# Editing a minibinder against an anti-sigma factor antagonist

The surface we are looking at was a mostly helical patch, with hydrophobic side chains bordered by arginines and a lysine. It belonged to an anti-sigma factor antagonist from Chromatiaceae, and an 84-residue minibinder covered it.

Here is the target: MQLFWEMLDGDILKITLDGRLDVDGTNAVDVQLTTLAATKRTAILLDLHRVDFLASIGIRTLLICAKTAARRGGTLVLVRPRPMVRAVLDRSGVSSLIPVYADTETALRAIARAGGERRGAEQDTGDRKSSRRD

And here is the starting binder: SNEIAKMSSPAKLAKAKEILARQDEALKDPGSIDFAALKEESLAKARALWDDPDFNEDNEDEYINLITKSLAMLAVLTEMEEAQ

Computed backbone of the complex, before any changes:
């Protein structure tokens, strides 16, 4: 299991995982992944397109990272899970707790709308232009 | 929110443990499992804990443990239902 990361425009941290999120794979990246999730970011995209297996220990780590990001005022989302990993996320209900997107562009658009909402709410004081429908 | 989501945090944690114990017992008789009801219960429990405003760094291990067990139960129930 390997972890790569890069910064995107708009204070977005993209993390790419490569390998298996089983006991060994999760333990190999857990500290680094949790540390990155604790950085103050507008959003974290966790790219799963190179992840070919997801076990319960991997799910636990994803949940911890998502909550850690939320405590820092941001959001963690999952992008590009392969069909078998997507099935695990859906069957376990993780996808109802952590947003999952099929592609990076859809995730980036959703994050941009949420960010515009926060700035608008701070400046314009809550209006009906909220991105609930977006 | 539903009934669980309106409980105090100690009550939510106690209810989550009670539900898990009852569901574990129900798995001993698969022929009488109401899969839709137990799956909905597992997800509602996980959601109520996930969205609890008192979920913080000091109690994270307990919340994550119960959420993870609830999600694992949902996955087991789904697999058993598909095998029927």
């Amino acid at each position: 299991m390997q972890l790569f990361w890069e910064m995107l425009d708009g204070d977005i941290l993209k993390i790419t995982l490569d390998g298996r999120l089983d006991v060994d794979g999760t333990n190999a990246v857990d500290v680094q992944l949790t540390t990155l999730a604790a950085t103050k970011r507008t959003a974290i995209l966790l790219d799963l397109h190179r992840v070919d297996f997801l076990a319960s220990i991997g799910i636990r780590t994803l949940l911890i990272c998502a909550k850690t990001a939320a405590r820092r005022g941001g959001t963690l989302v999952l992008v590009r899970p392969r069909p078998m990993v997507r099935a695990v996320l859906d069957r376990s209900g993780v996808s109802s707790l952590i947003p999952v997107y099929a592609d990076t562009e859809t995730a980036l658009r959703a994050i941009a709308r949420a960010g515009g909402e926060r700035r608008g709410a701070e400046q314009d004081t809550g209006d009906r232009k909220s991105s609930r429908r977006d | 929110s539903n009934e669980i989501a309106k409980m105090s945090s100690p009550a939510k944690l106690a209810k989550a443990k009670e539900i898990l114990a009852r569901q574990d017992e129900a798995l001993k008789d698969p022929g009488s499992i109401d899969f839709a009801a137990l799956k909905e219960e597992s997800l509602a429990k996980a959601r109520a804990l996930w969205d609890d405003p008192d979920f913080n760094e000091d109690n994270e291990d307990e919340y994550i443990n119960l959420i993870t067990k609830s999600l694992a139960m949902l996955a087991v129930l789904t697999e058993m239902e598909e095998a029927q």

The structures and changes in binding all came from computer prediction, with nothing measured at the bench. Each variant was built on, and compared with, the best design so far, which I'll call the parent sequence.

## 1. W50F and N59D

We begin with W50F in helix 3 and N59D in the following loop, a pair strongly disfavored by the calculation. Phenylalanine still lay against target L63, A66, K67 and L97, but lacking tryptophan's ring NH, it lost the hydrogen bond to the L97 backbone. Binder position 59 had no lasting contact either way, so I suspect the tryptophan mattered more.

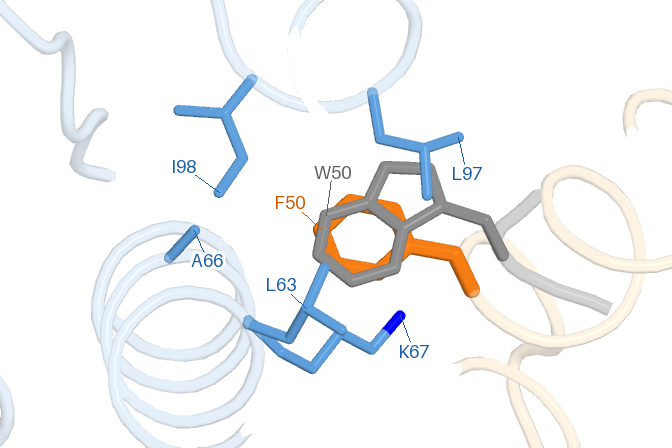
W50F beside target L63, A66, K67 and L97, with the old side chain gray, the new one orange and target residues blue. Throughout, dashed lines are the polar contacts of just the one model drawn; the text counts only contacts that most of the models share.

## 2. E57D and E82A

Combining E57D in the loop with E82A in helix 4 was expected to hurt. The aspartate gained a salt bridge to target R71, while alanine gave up the one to target R91. That loss may have outweighed the gain.

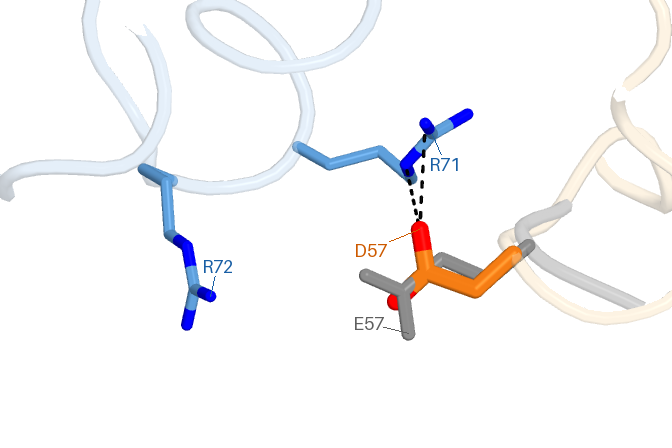
E57D with target R71 and R72.

## 3. T68Y and A75Q

With T68Y and A75Q, both in helix 4, the variant was expected to be a weaker binder. Tyrosine hydrogen-bonded to target S56, and glutamine settled against target R91 and S92, where the old residues had made only glancing contacts. However, binder W50 lost its bond to the target L97 backbone, perhaps a cost of fitting larger side chains.

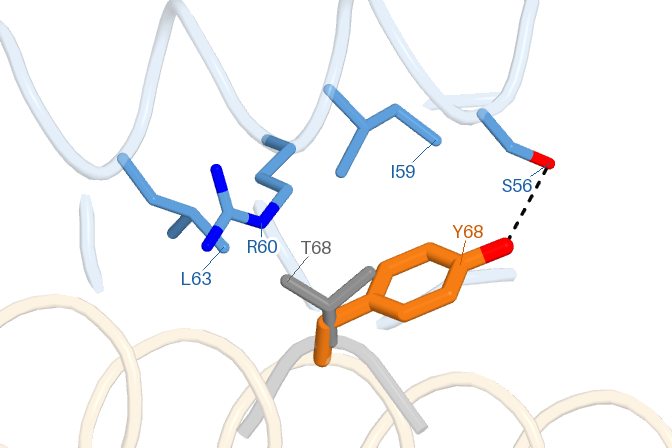
T68Y with target S56, I59, R60 and L63.

## 4. F55W and E57Y

The loop edits F55W and E57Y were expected to hurt badly. Tryptophan kept phenylalanine's contact with target K67, but tyrosine only grazed target R71, and binder N56 lost its backbone hydrogen bond to that arginine. Added bulk or lost negative charge may have loosened the loop's hold.

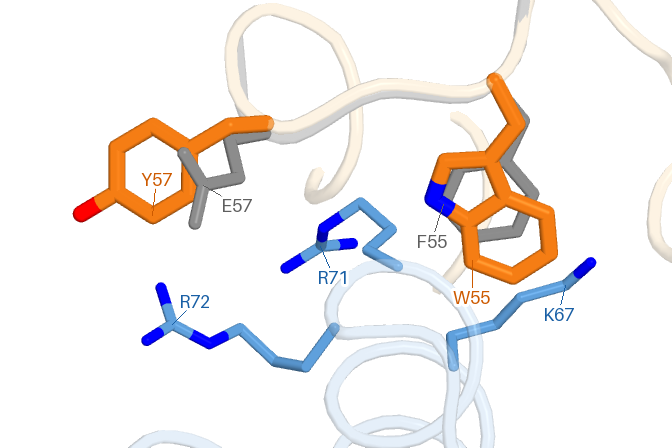
F55W and E57Y with target K67, R71 and R72.

## 5. E57D and E60D

Next, E57D and E60D shortened two acidic side chains, and the calculation heavily disfavored the result. Both aspartates formed salt bridges with target R71, but position 60, in helix 4, stopped touching target I64, and binder W50 lost its bond to the target L97 backbone. Reach apparently mattered as well as charge.

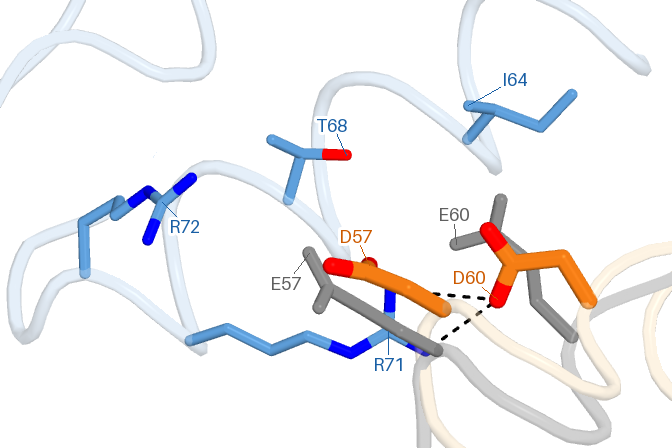
E60D and E57D with target I64, T68, R71 and R72.

## 6. A75F

A75F, alone in helix 4, was favored by the calculation. Alanine had merely brushed target R91 and S92, whereas phenylalanine rested on both and reached V88. Binder E79 also gained a salt bridge to target R91. Either gain could explain the result, and this variant became the parent sequence.

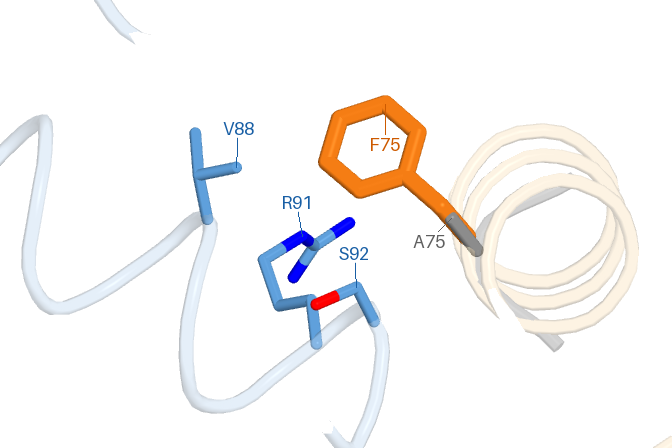
A75F with target V88, R91 and S92.

## 7. F55E

Back in the loop, F55E was expected to give a much weaker binder. You might imagine glutamate pairing with target K67, but it found no stable partner. The phenylalanine ring had leaned on that lysine, probably using the hydrocarbon part of its side chain.

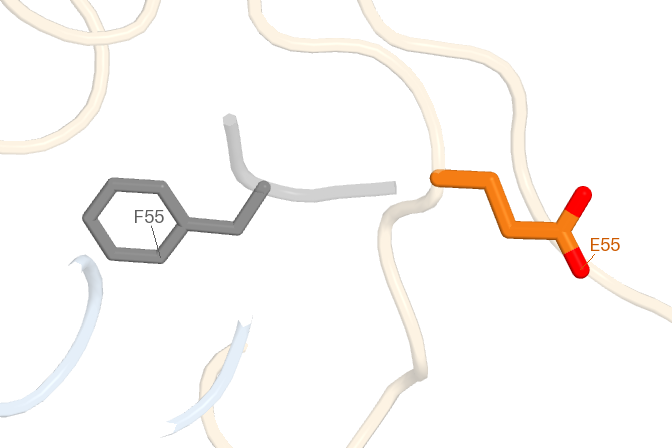
F55E, with the old binder laid onto the new pose.

## 8. K69Q and A72V

Together, K69Q and A72V in helix 4 were expected to help. Neither original residue had a persistent target contact, and afterward there was only a light touch between the valine and target S56. The contacts do little to explain this one. Both edits entered the parent sequence.

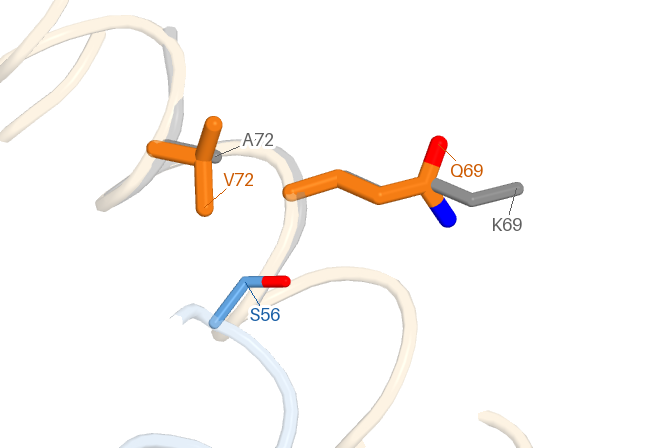
A72V and K69Q with target S56.

## 9. L71P and E79H

L71P and E79H, also in helix 4, were sharply disfavored. The leucine had nestled among target L63, S92, G93, V94 and L97, and proline kept none of those contacts. Histidine lost the salt bridge to target R91, and the binder shifted on the target. Proline's tendency to disrupt helices may have compounded these losses.

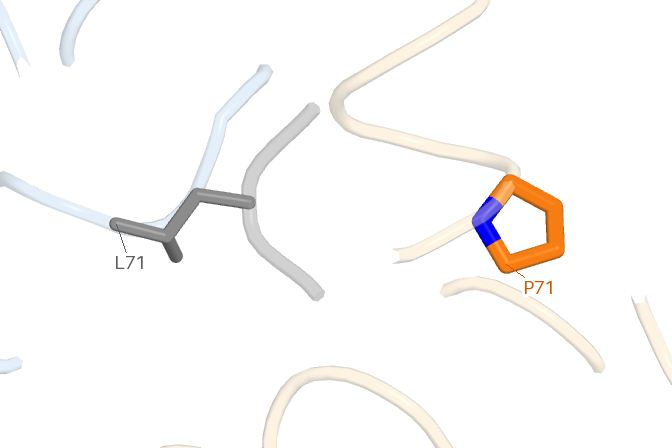
L71P, with the old binder superimposed on the new pose.

## 10. E60L and L71G

The variant carrying E60L and L71G was expected to bind far more weakly. Glycine, having no side chain, vacated the hydrophobic patch, while leucine at binder position 60 lost both the contact with target I64 and the salt bridge to target R71. Binder N56 and E57 let go of that arginine too. Either edit could have been responsible.

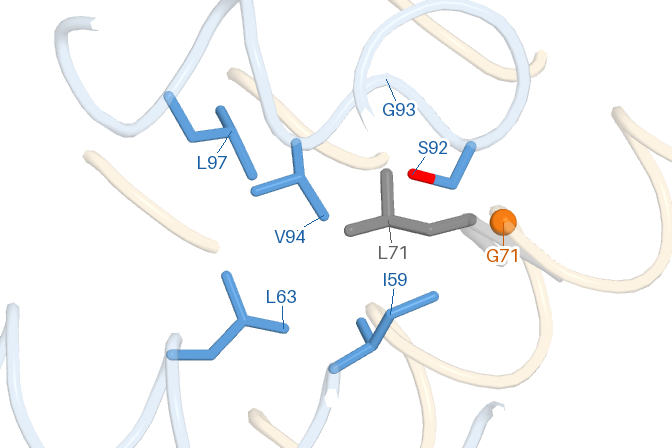
L71G with target L63, S92, G93, V94 and L97.

## 11. W50E and I67A

Pairing W50E in helix 3 with I67A in helix 4 was expected to hurt severely. The binder could no longer be placed reliably, so I can't describe new contacts. Binder I67 had only skimmed target L63 and L97, which makes swapping the well-packed tryptophan for a charge the likelier cause.

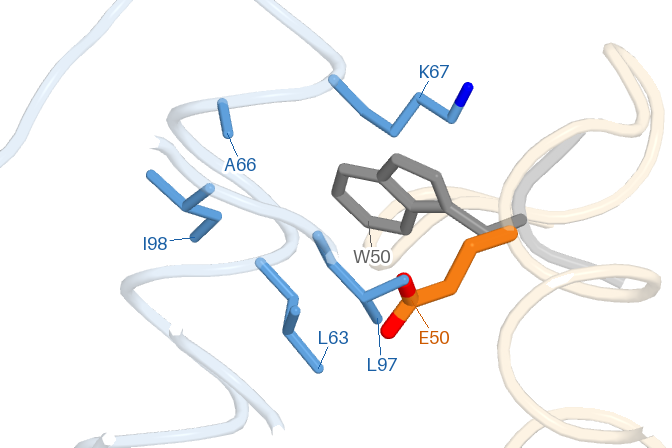
W50E laid onto the earlier design's pose, with target L63, A66, K67 and L97.

## 12. L43M and L71V

L43M in helix 3 and L71V in helix 4 left predicted binding about the same. Valine kept target S92 and V94 but lost L63, G93 and L97. Methionine, replacing a marginally engaged leucine, picked up target G93 and L97, possibly compensating. Neither edit was retained.

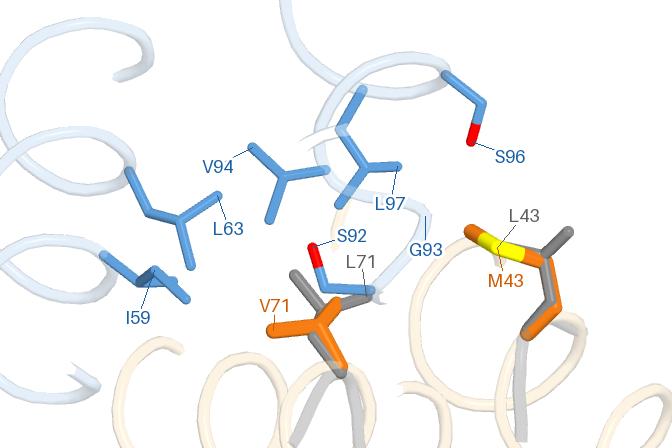
L71V and L43M with target L63, S92, G93, V94 and L97.

## 13. W50R

On its own, W50R was strongly disfavored by the calculation. Arginine hydrogen-bonded to the target L97 backbone but abandoned target L63, A66 and K67, and binder R47 lost its hold on target S96 and L97. So a hydrogen-bond donor seemed insufficient here without tryptophan's broad ring.

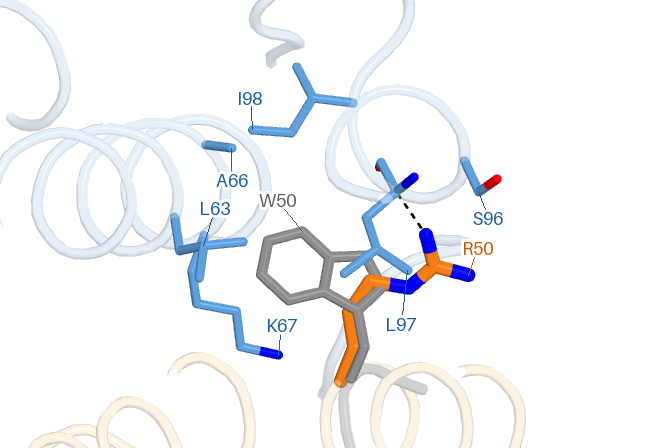
W50R with target L63, A66, K67, S96 and L97.

## 14. S70T

S70T added a methyl group in helix 4 and was essentially neutral in the calculation. Neither serine nor threonine consistently touched the target, which fits that outcome, although some neighboring contacts rearranged. The parent sequence stayed as it was.

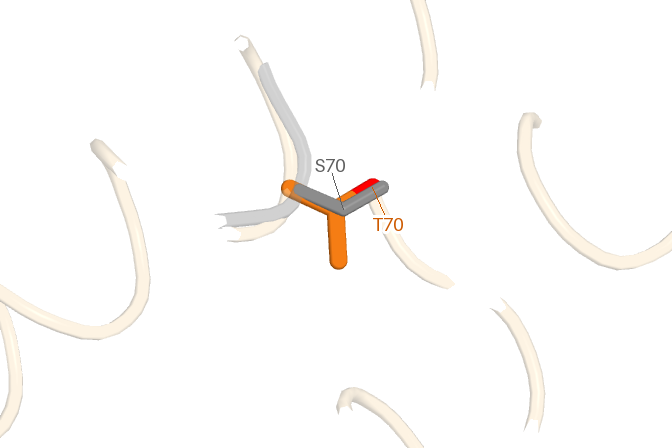
S70T on the binder.

## 15. K45A and F75G

With K45A in helix 3 and F75G in helix 4, the variant was expected to be a stronger binder. Position 45 had no regular target contact before or after. Glycine surrendered the ring's packing on target V88, R91 and S92, and binder L71 and L74 lost contacts as well. Meanwhile, binder T78 gained a hydrogen bond to the target R91 backbone, and binder V72 settled onto target S56. Perhaps the helix seated differently, but neither edit can take sole credit. Both were carried forward.

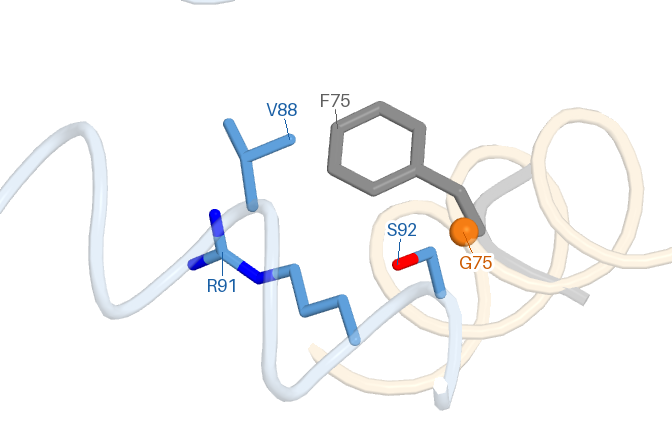
F75G with target V88, R91 and S92.

## 16. N65E

N65E in helix 4 was expected to make little difference. A hydrogen bond to target R60 became a salt bridge, plausibly an even trade given the cost of stripping water from a charge. The edit was not kept.

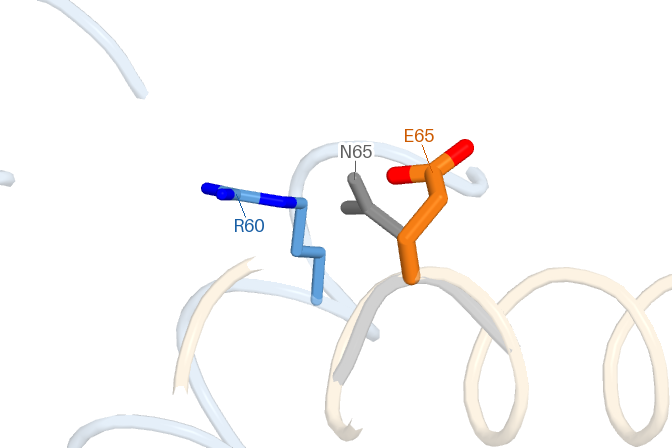
N65E with target R60.

## What this target wants from a binder

The best design was variant 15, which carried K45A, K69Q, A72V and A75G relative to the start and was expected to be a much stronger binder than the original.

Its sequence was: SNEIAKMSSPAKLAKAKEILARQDEALKDPGSIDFAALKEESLAAARALWDDPDFNEDNEDEYINLITQSLVMLGVLTEMEEAQ

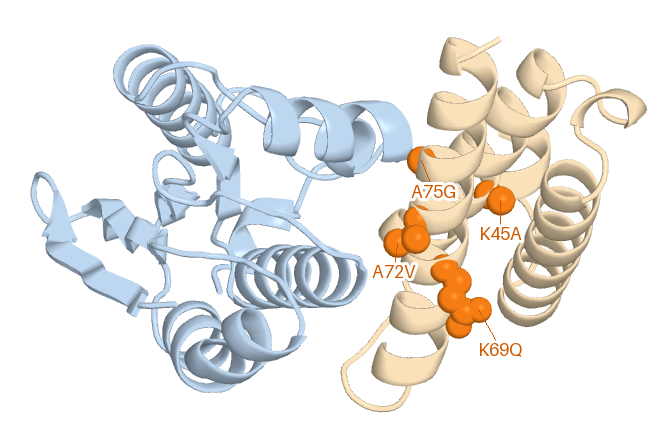
The final complex, with the target pale blue, the binder pale orange and side chains that differ from the start as orange spheres.

The predictions favored tryptophan at binder position 50, covering target L63, A66, K67 and L97, and phenylalanine at 55, against target K67. Binder position 71 seemed to need an aliphatic side chain, either leucine or, alongside L43M, valine. Binder R47 and I64 also held the interface, though neither was varied.

Around that core, the favored designs kept glutamates at 57 and 60 facing target R71, and at 79 and 82 facing target R91. Binder position 75 followed no simple size rule, since phenylalanine and glycine each appeared in a favored variant.

As for what to avoid, the calculation disfavored a charge in place of the ring at binder position 50 or 55. It also disfavored paired edits that put proline or glycine at 71, or that shortened or removed those glutamates.